# Changes to a minibinder against the thioesterase YigI

The target is the bacterial medium/long-chain acyl-CoA thioesterase YigI.

Target sequence: MGILNKNEVERIFSSAPFIADLGLELVSIEAGECRSRLVLANRHLQQDGFVHFGVQATVADHTAGAAGAAMARPGQIVLTSDFSLKLLRSAKGTHLECIATVLKAGSSLTVVESEVYCGTADNMRLVSKAAVTLAVVSPRDVPAKQA

Starting binder sequence: RDMQKLLKENKEKAAKLAGIDFADVKSIGFMPPEKLPDGRYRVFASYRNKKGKIEFRTFEVSEEELLQ

In silico complex, binder last:
Amino acid sequence: MGILNKNEVERIFSSAPFIADLGLELVSIEAGECRSRLVLANRHLQQDGFVHFGVQATVADHTAGAAGAAMARPGQIVLTSDFSLKLLRSAKGTHLECIATVLKAGSSLTVVESEVYCGTADNMRLVSKAAVTLAVVSPRDVPAKQA
Amino acid sequence: RDMQKLLKENKEKAAKLAGIDFADVKSIGFMPPEKLPDGRYRVFASYRNKKGKIEFRTFEVSEEELLQ
């Protein structure tokens, strides 16, 4: 199955104000996979100088959403319906890289796994992993309100 | 001309220059390259191998080398 919405997802990846303010950038999007990066700054850190869990969660969720959206048919959207994040290592470094991989692209649900790495160019370690379920919504799945 | 775009368009050549066996690559991506004083680029790549693990490589390349 090829990428159906790649160009649209590339165009809108950073358009959400929260994502733009965070500084999350698209690295690549391919069939069933999206990669993103975040250059770390003080605003991303929790009180002990490690990357805030919420930053990791947002990165994992948004990258997974992009991966799922790129697999959807034109006019369909994806919405996160379930999200779980496992923190595996303390996160400290110069940047995050997230790789989201579509595990199953169904007609109603798409299942994605996000892997979040943190470190420097010399040493990147897996710091968190998310399981993400996306609801696939199309115009025909939403009841019409007009007569 | 965008060097990151050229890397994406020439993945197999880029992998070879990075010392990566492209036959072992299930997927590969490149961070925005850093332009060096000598005009070459420092490239950070991540790839998923056939065993499903993510591997990272840093290498240097010129536009000319990539497009040969």

Every structure and effect on binding described here is a model's prediction, presumably reasonable but never measured.

Mutant 1. P32G with S46Q is expected to be a weaker binder than the starting design, which is the first baseline. Binder P32 rests against target R37 from a loop, while S46, in the third strand, hydrogen-bonds to target R35 and E97. The mutant cannot be placed reliably. Glycine may loosen the loop and glutamine may overreach the serine's partners, but the two effects cannot be separated.

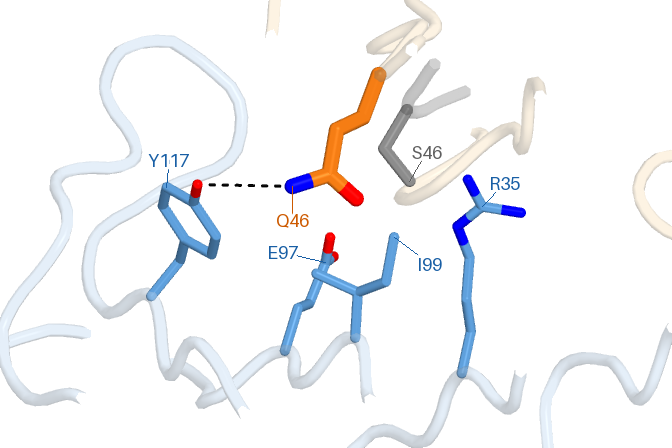
S46Q near target R35, E97, I99 and Y117, with the old side chain gray, the new one orange and target residues blue. The close-ups each come from a single predicted structure, whose polar contacts are dashed; the text goes by what most predictions agree on, which may be fewer bonds.

Mutant 2. Q4M ranks worse. Binder Q4, in the first helix, only grazes target V27, yet with methionine the model finds no dependable binding mode. Losing an amide that can form hydrogen bonds may matter, though so light a contact hardly explains the result.

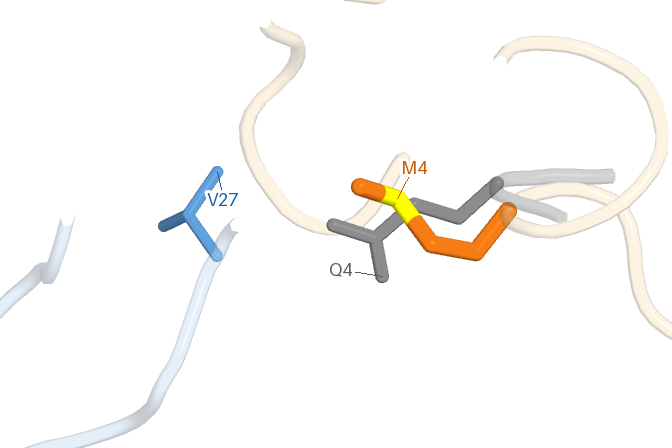
Q4M beside target V27.

Mutant 3. I28K is predicted to be harmful. The isoleucine, in the binder's first strand, brushes target E30 and R35, and the lysine version has an uncertain placement. Lysine could in principle pair with E30, but it also brings positive charge near R35 and gives up a branched side chain well suited to a strand.

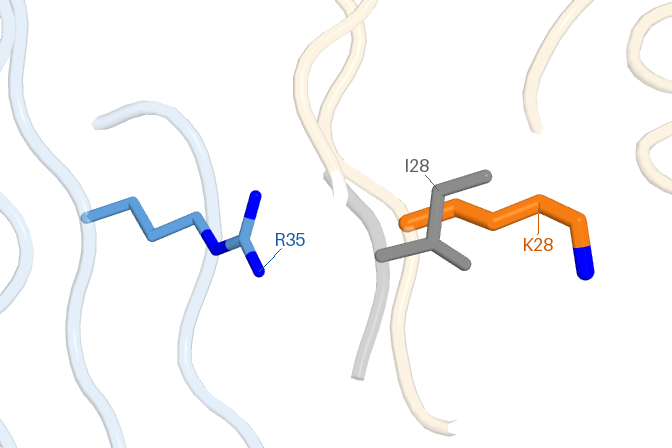
I28K beside target R35.

Mutant 4. I28V with R48F comes out behind in the prediction. Binder R48, in the third strand, forms a salt bridge with target E115 and a hydrogen bond with T101. Phenylalanine can make neither, and no convincing complex emerges. That loss is a plausible cause, although the smaller valine at position 28 may contribute.

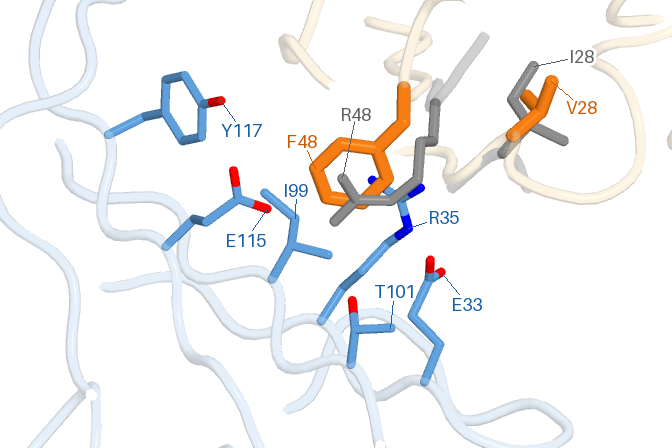
R48F and I28V, overlaid on the baseline pose, with target E33, R35, I99, T101, E115 and Y117.

Mutant 5. K51D is predicted to be harmless, ranking about level with the baseline, and is not kept. Neither residue makes a lasting contact with the target from this binder loop, which probably explains why even a charge reversal matters so little.

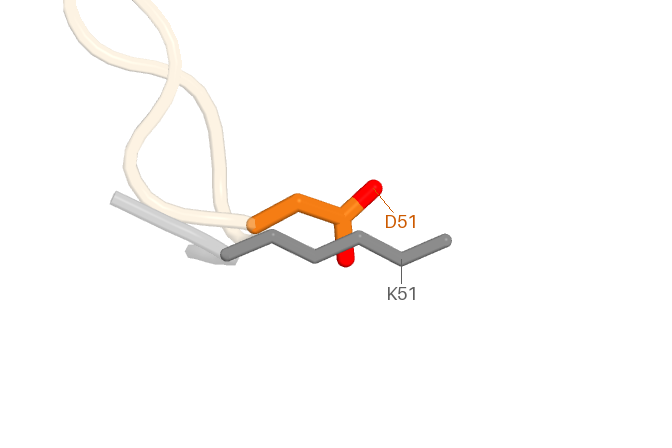
K51D, with no target residue close enough to draw.

Mutant 6. S46E is inferior by the score. The binder serine's hydrogen bonds to target R35 and E97 give way to an unresolved binding mode. Glutamate might attract R35, but it is longer than serine and would put negative charge beside E97. The site appears to suit a short, neutral hydroxyl group.

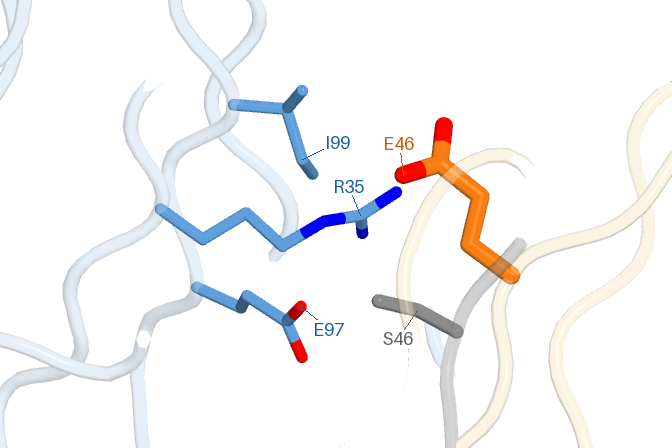
S46E, overlaid on the baseline pose, with target R35, E97 and I99.

Mutant 7. With K8F and K11A, the design is expected to be a weaker binder. Binder K8, in the first helix, scarcely reaches target V27, whereas K11, in the second, forms a salt bridge with target E30. The mutant's position on the target is unclear. Removing that charge pair is a likely cost, but the phenylalanine's share is unknown.

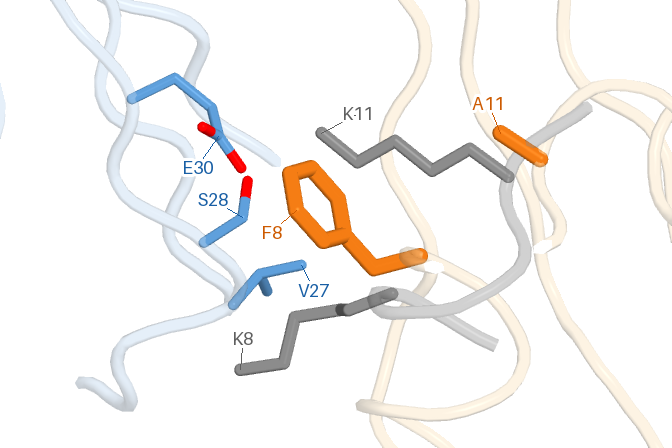
K8F and K11A near target V27, S28 and E30.

Mutant 8. K8H comes out ahead in the prediction and becomes the baseline. Where the binder's lysine only skims target V27, histidine packs against target S28. A compact, polar ring may settle on this stretch of strand more readily than a long, flexible chain. The K11 side chain is retained this time.

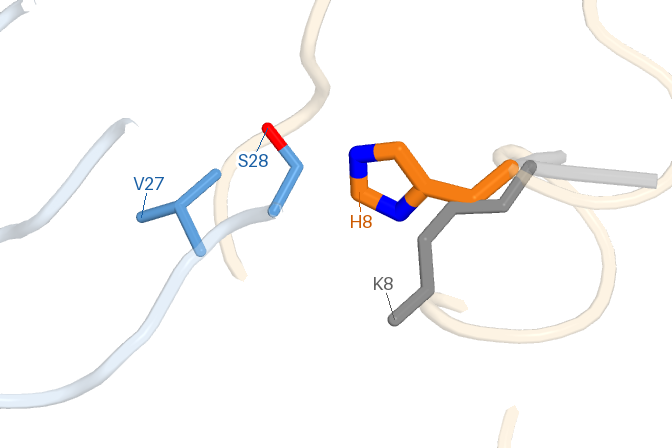
K8H beside target V27 and S28.

Mutant 9. F56Y ranks worse than the K8H baseline. In the binder's fourth strand, F56 lies against target Y117 and M124. Tyrosine keeps the M124 contact but loses Y117, and new packing between binder I54 and target I99 does not compensate. The added hydroxyl may shift the ring in a largely nonpolar patch.

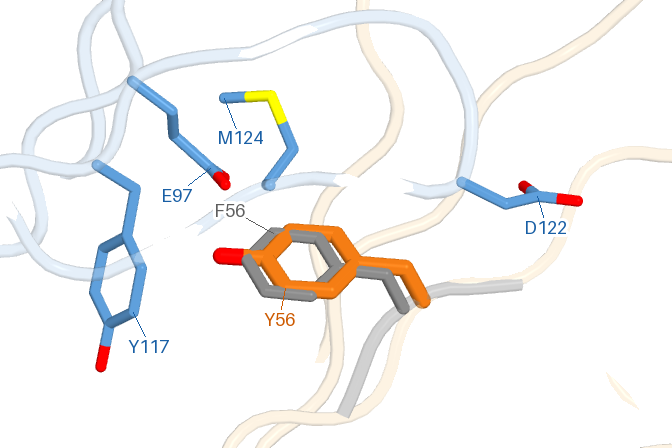
F56Y among target E97, Y117, D122 and M124.

Mutant 10. G29E is predicted to be very harmful. Binder G29, in the first strand, lightly touches target S28 and R35, and the glutamate mutant has no trustworthy pose. Glycine's value may lie in having no side chain, which lets the two backbones approach closely. Glutamate adds both bulk and negative charge to an already acidic neighborhood.

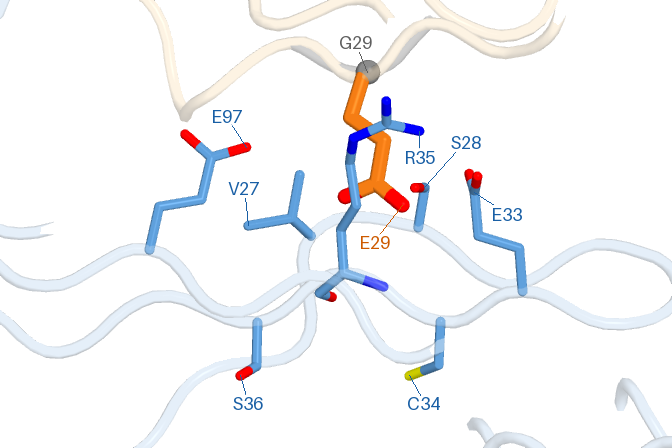
G29E, overlaid on the baseline pose, with target V27, S28, E33, C34, R35, S36 and E97.

Mutant 11. S27N with I28F falls far behind in the prediction. Binder S27, in the first strand, hydrogen-bonds to target E33 and R35, and I28 makes glancing contact with target E30 and R35. With both side chains enlarged, the model cannot settle on a complex. Crowding is plausible, but this pair alone does not show which change is responsible.

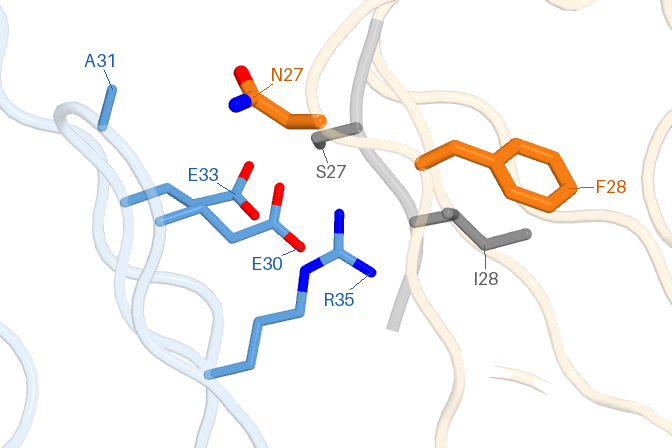
S27N and I28F near target E30, A31, E33 and R35.

Mutant 12. S27N by itself also ranks far worse, again with no reliable placement. It is therefore enough to produce a loss like the previous one, leaving the effect of I28F unknown. Asparagine can donate and accept hydrogen bonds, so polarity alone seems insufficient. Meeting target E33 and R35 probably requires serine's short reach.

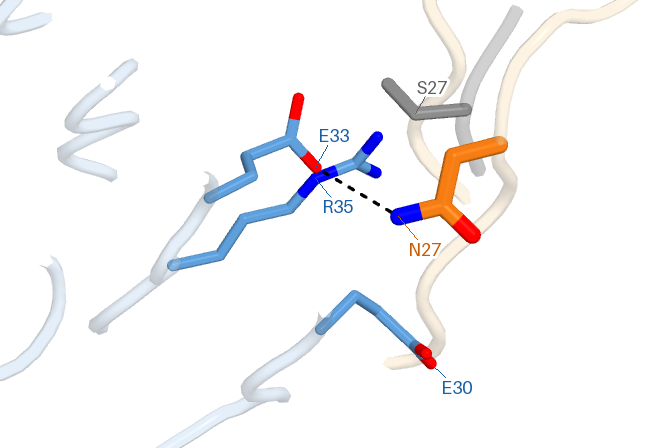
S27N near target E30, E33 and R35.

Mutant 13. F44W is predicted to be neutral, and the baseline stands. Both rings pack against target A121 from the binder's third strand, and binder I54 picks up a contact with target I99. There seems to be room for a larger ring beside this target loop, but no reward for it.

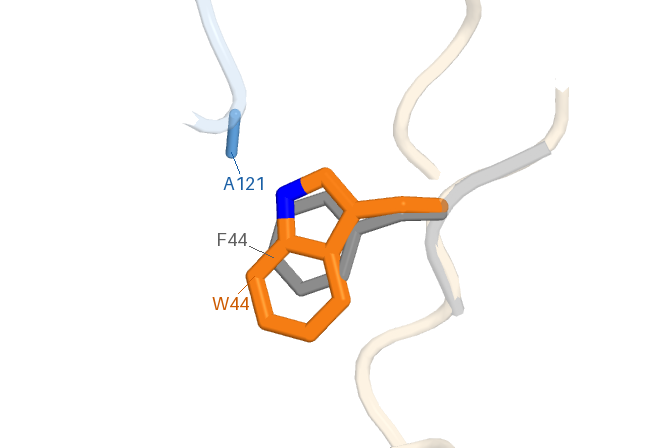
F44W beside target A121.

Mutant 14. S27W is expected to be a much weaker binder. Tryptophan replaces the small hydroxyl that links the binder to target E33 and R35, and the binding mode becomes doubtful. Together with asparagine, it suggests a tight polar site with little tolerance for anything larger than serine.

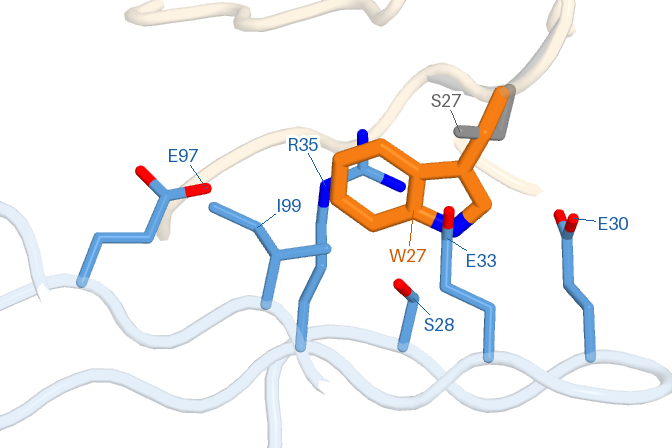
S27W, overlaid on the baseline pose, with target S28, E30, E33, R35, E97 and I99.

Mutant 15. T58S is superior by the score and joins K8H in the baseline. The threonine, in the binder's fourth strand, hardly meets the target loop at A121 and D122. Serine packs against D122 and hydrogen-bonds to it through both side chain and backbone. Dropping a methyl group while keeping the hydroxyl presumably permits a closer approach.

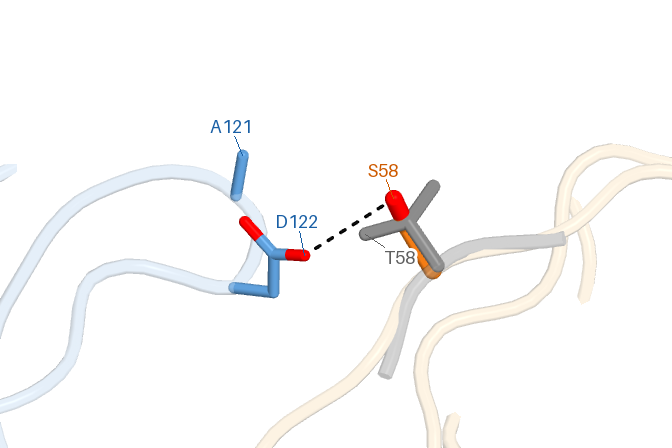
T58S beside target A121 and D122.

Mutant 16. Y47T leaves the ranking essentially unchanged and is not adopted. Both residues, in the binder's third strand, make only marginal contact with target R35. Neighboring binder R48 gains a salt bridge with target E33, a reminder that an extra modelled contact need not bring a better ranking.

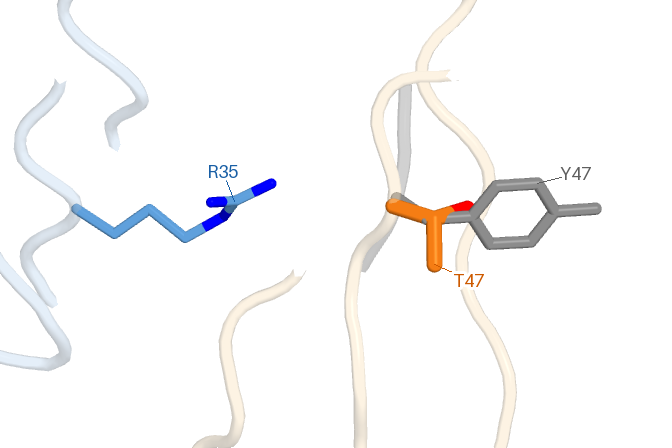
Y47T beside target R35.

Mutant 17. F44L with V61A is predicted to be helpful, and both changes enter the baseline. Binder F44 by now touches target A121 and D122, while leucine keeps only A121. Position 61, in the binder's fourth strand, has no persistent target contact before or after, and binder R48 loses its hydrogen bond to target T101. These contacts do not explain the gain, and neither change can be credited alone.

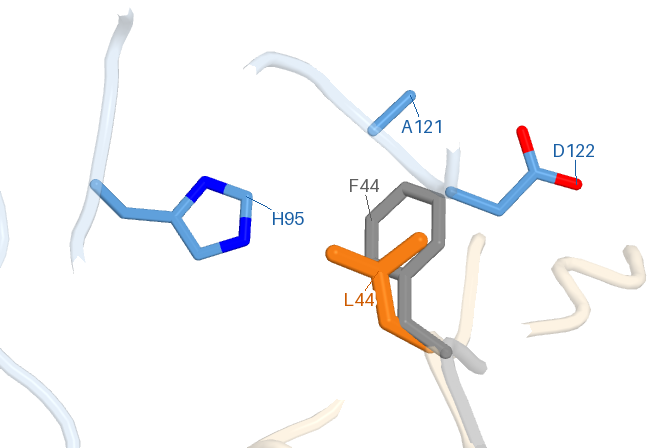
F44L near target H95, A121 and D122.

Mutant 18. M31A ranks better and is carried forward. In its binder loop, methionine lies against target R37 and H95, whereas alanine touches only R37. Binder H8 stops packing on target V27, and L44 loses target A121. However, new hydrogen bonds join binder Q4 and H8 to the backbone of target L26 and V27, respectively, and the binder S27 backbone to target R35. Less bulk may let the binder seat more closely along the target's strands.

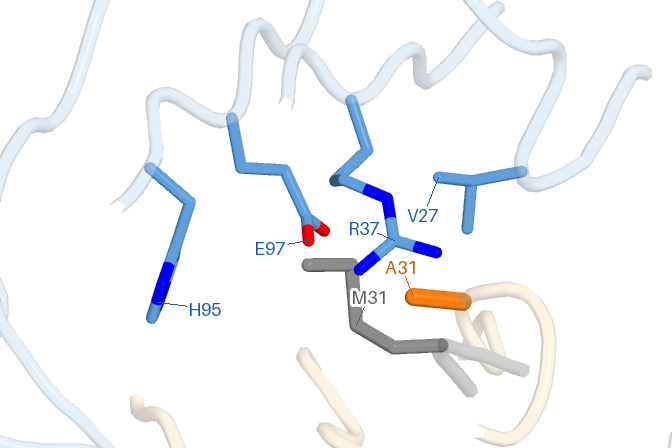
M31A near target V27, R37, H95 and E97.

Mutant 19. I28L is inferior by the score, so isoleucine stays. In the current baseline, the backbone of binder I28 hydrogen-bonds to target R35. Leucine makes no stable contact, and binder H8 loses its packing on target S28, although L44 gains target H95. Leucine has the same size as isoleucine but branches farther from the backbone, so side-chain shape may help hold this strand in place.

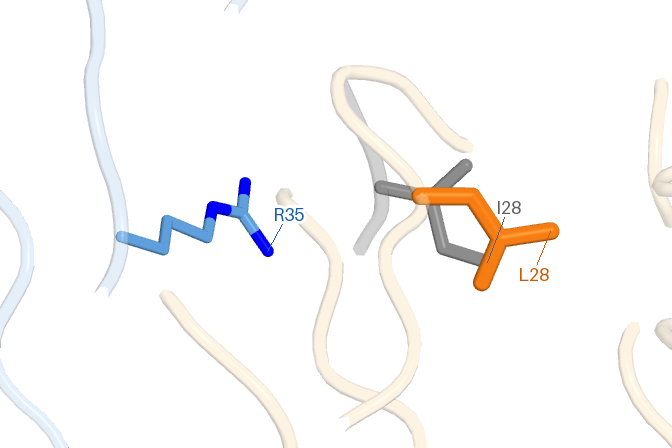
I28L beside target R35.

The best design overall is mutant 18, which carries K8H, M31A, F44L, T58S and V61A. It ranks far better than the start, and its interface is predicted with confidence.

Final binder sequence: RDMQKLLHENKEKAAKLAGIDFADVKSIGFAPPEKLPDGRYRVLASYRNKKGKIEFRSFEASEEELLQ

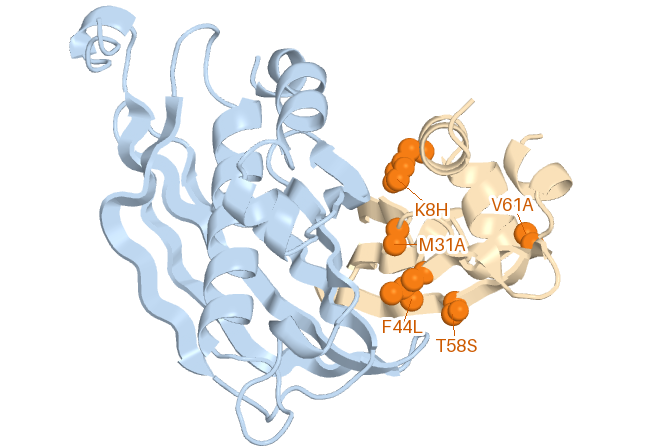
The final complex, with the target pale blue, the binder pale orange and side chains that differ from the start as orange spheres.

On this target, the predictions favor small, closely fitting residues against a charged sheet. At the center, target R35 takes hydrogen bonds from binder S27 and S46 and from the backbone of S27 and I28. The two serines also reach target E33 and E97, respectively. Serine at 27 and 46, isoleucine at 28 and glycine at 29 are preferred to every replacement tried, and enlarging 27 or 29 brings the largest predicted losses.

Around this center, the favored design keeps the salt bridges from binder K11 to target E30 and from R48 to target E115, though neither is tested alone. Binder Q4 and H8 offer polar groups to the target backbone at L26 and V27, while a small A31 and the P32 ring rest on target R37. Nonpolar binder I54 and F56 cover target I99, Y117 and M124, and a serine at 58 meets target D122. Binder positions 44, 47 and 51 appear more forgiving. The predictions argue against bulk or added charge near target R35, methionine in place of binder Q4 and a hydroxyl on the ring of binder F56.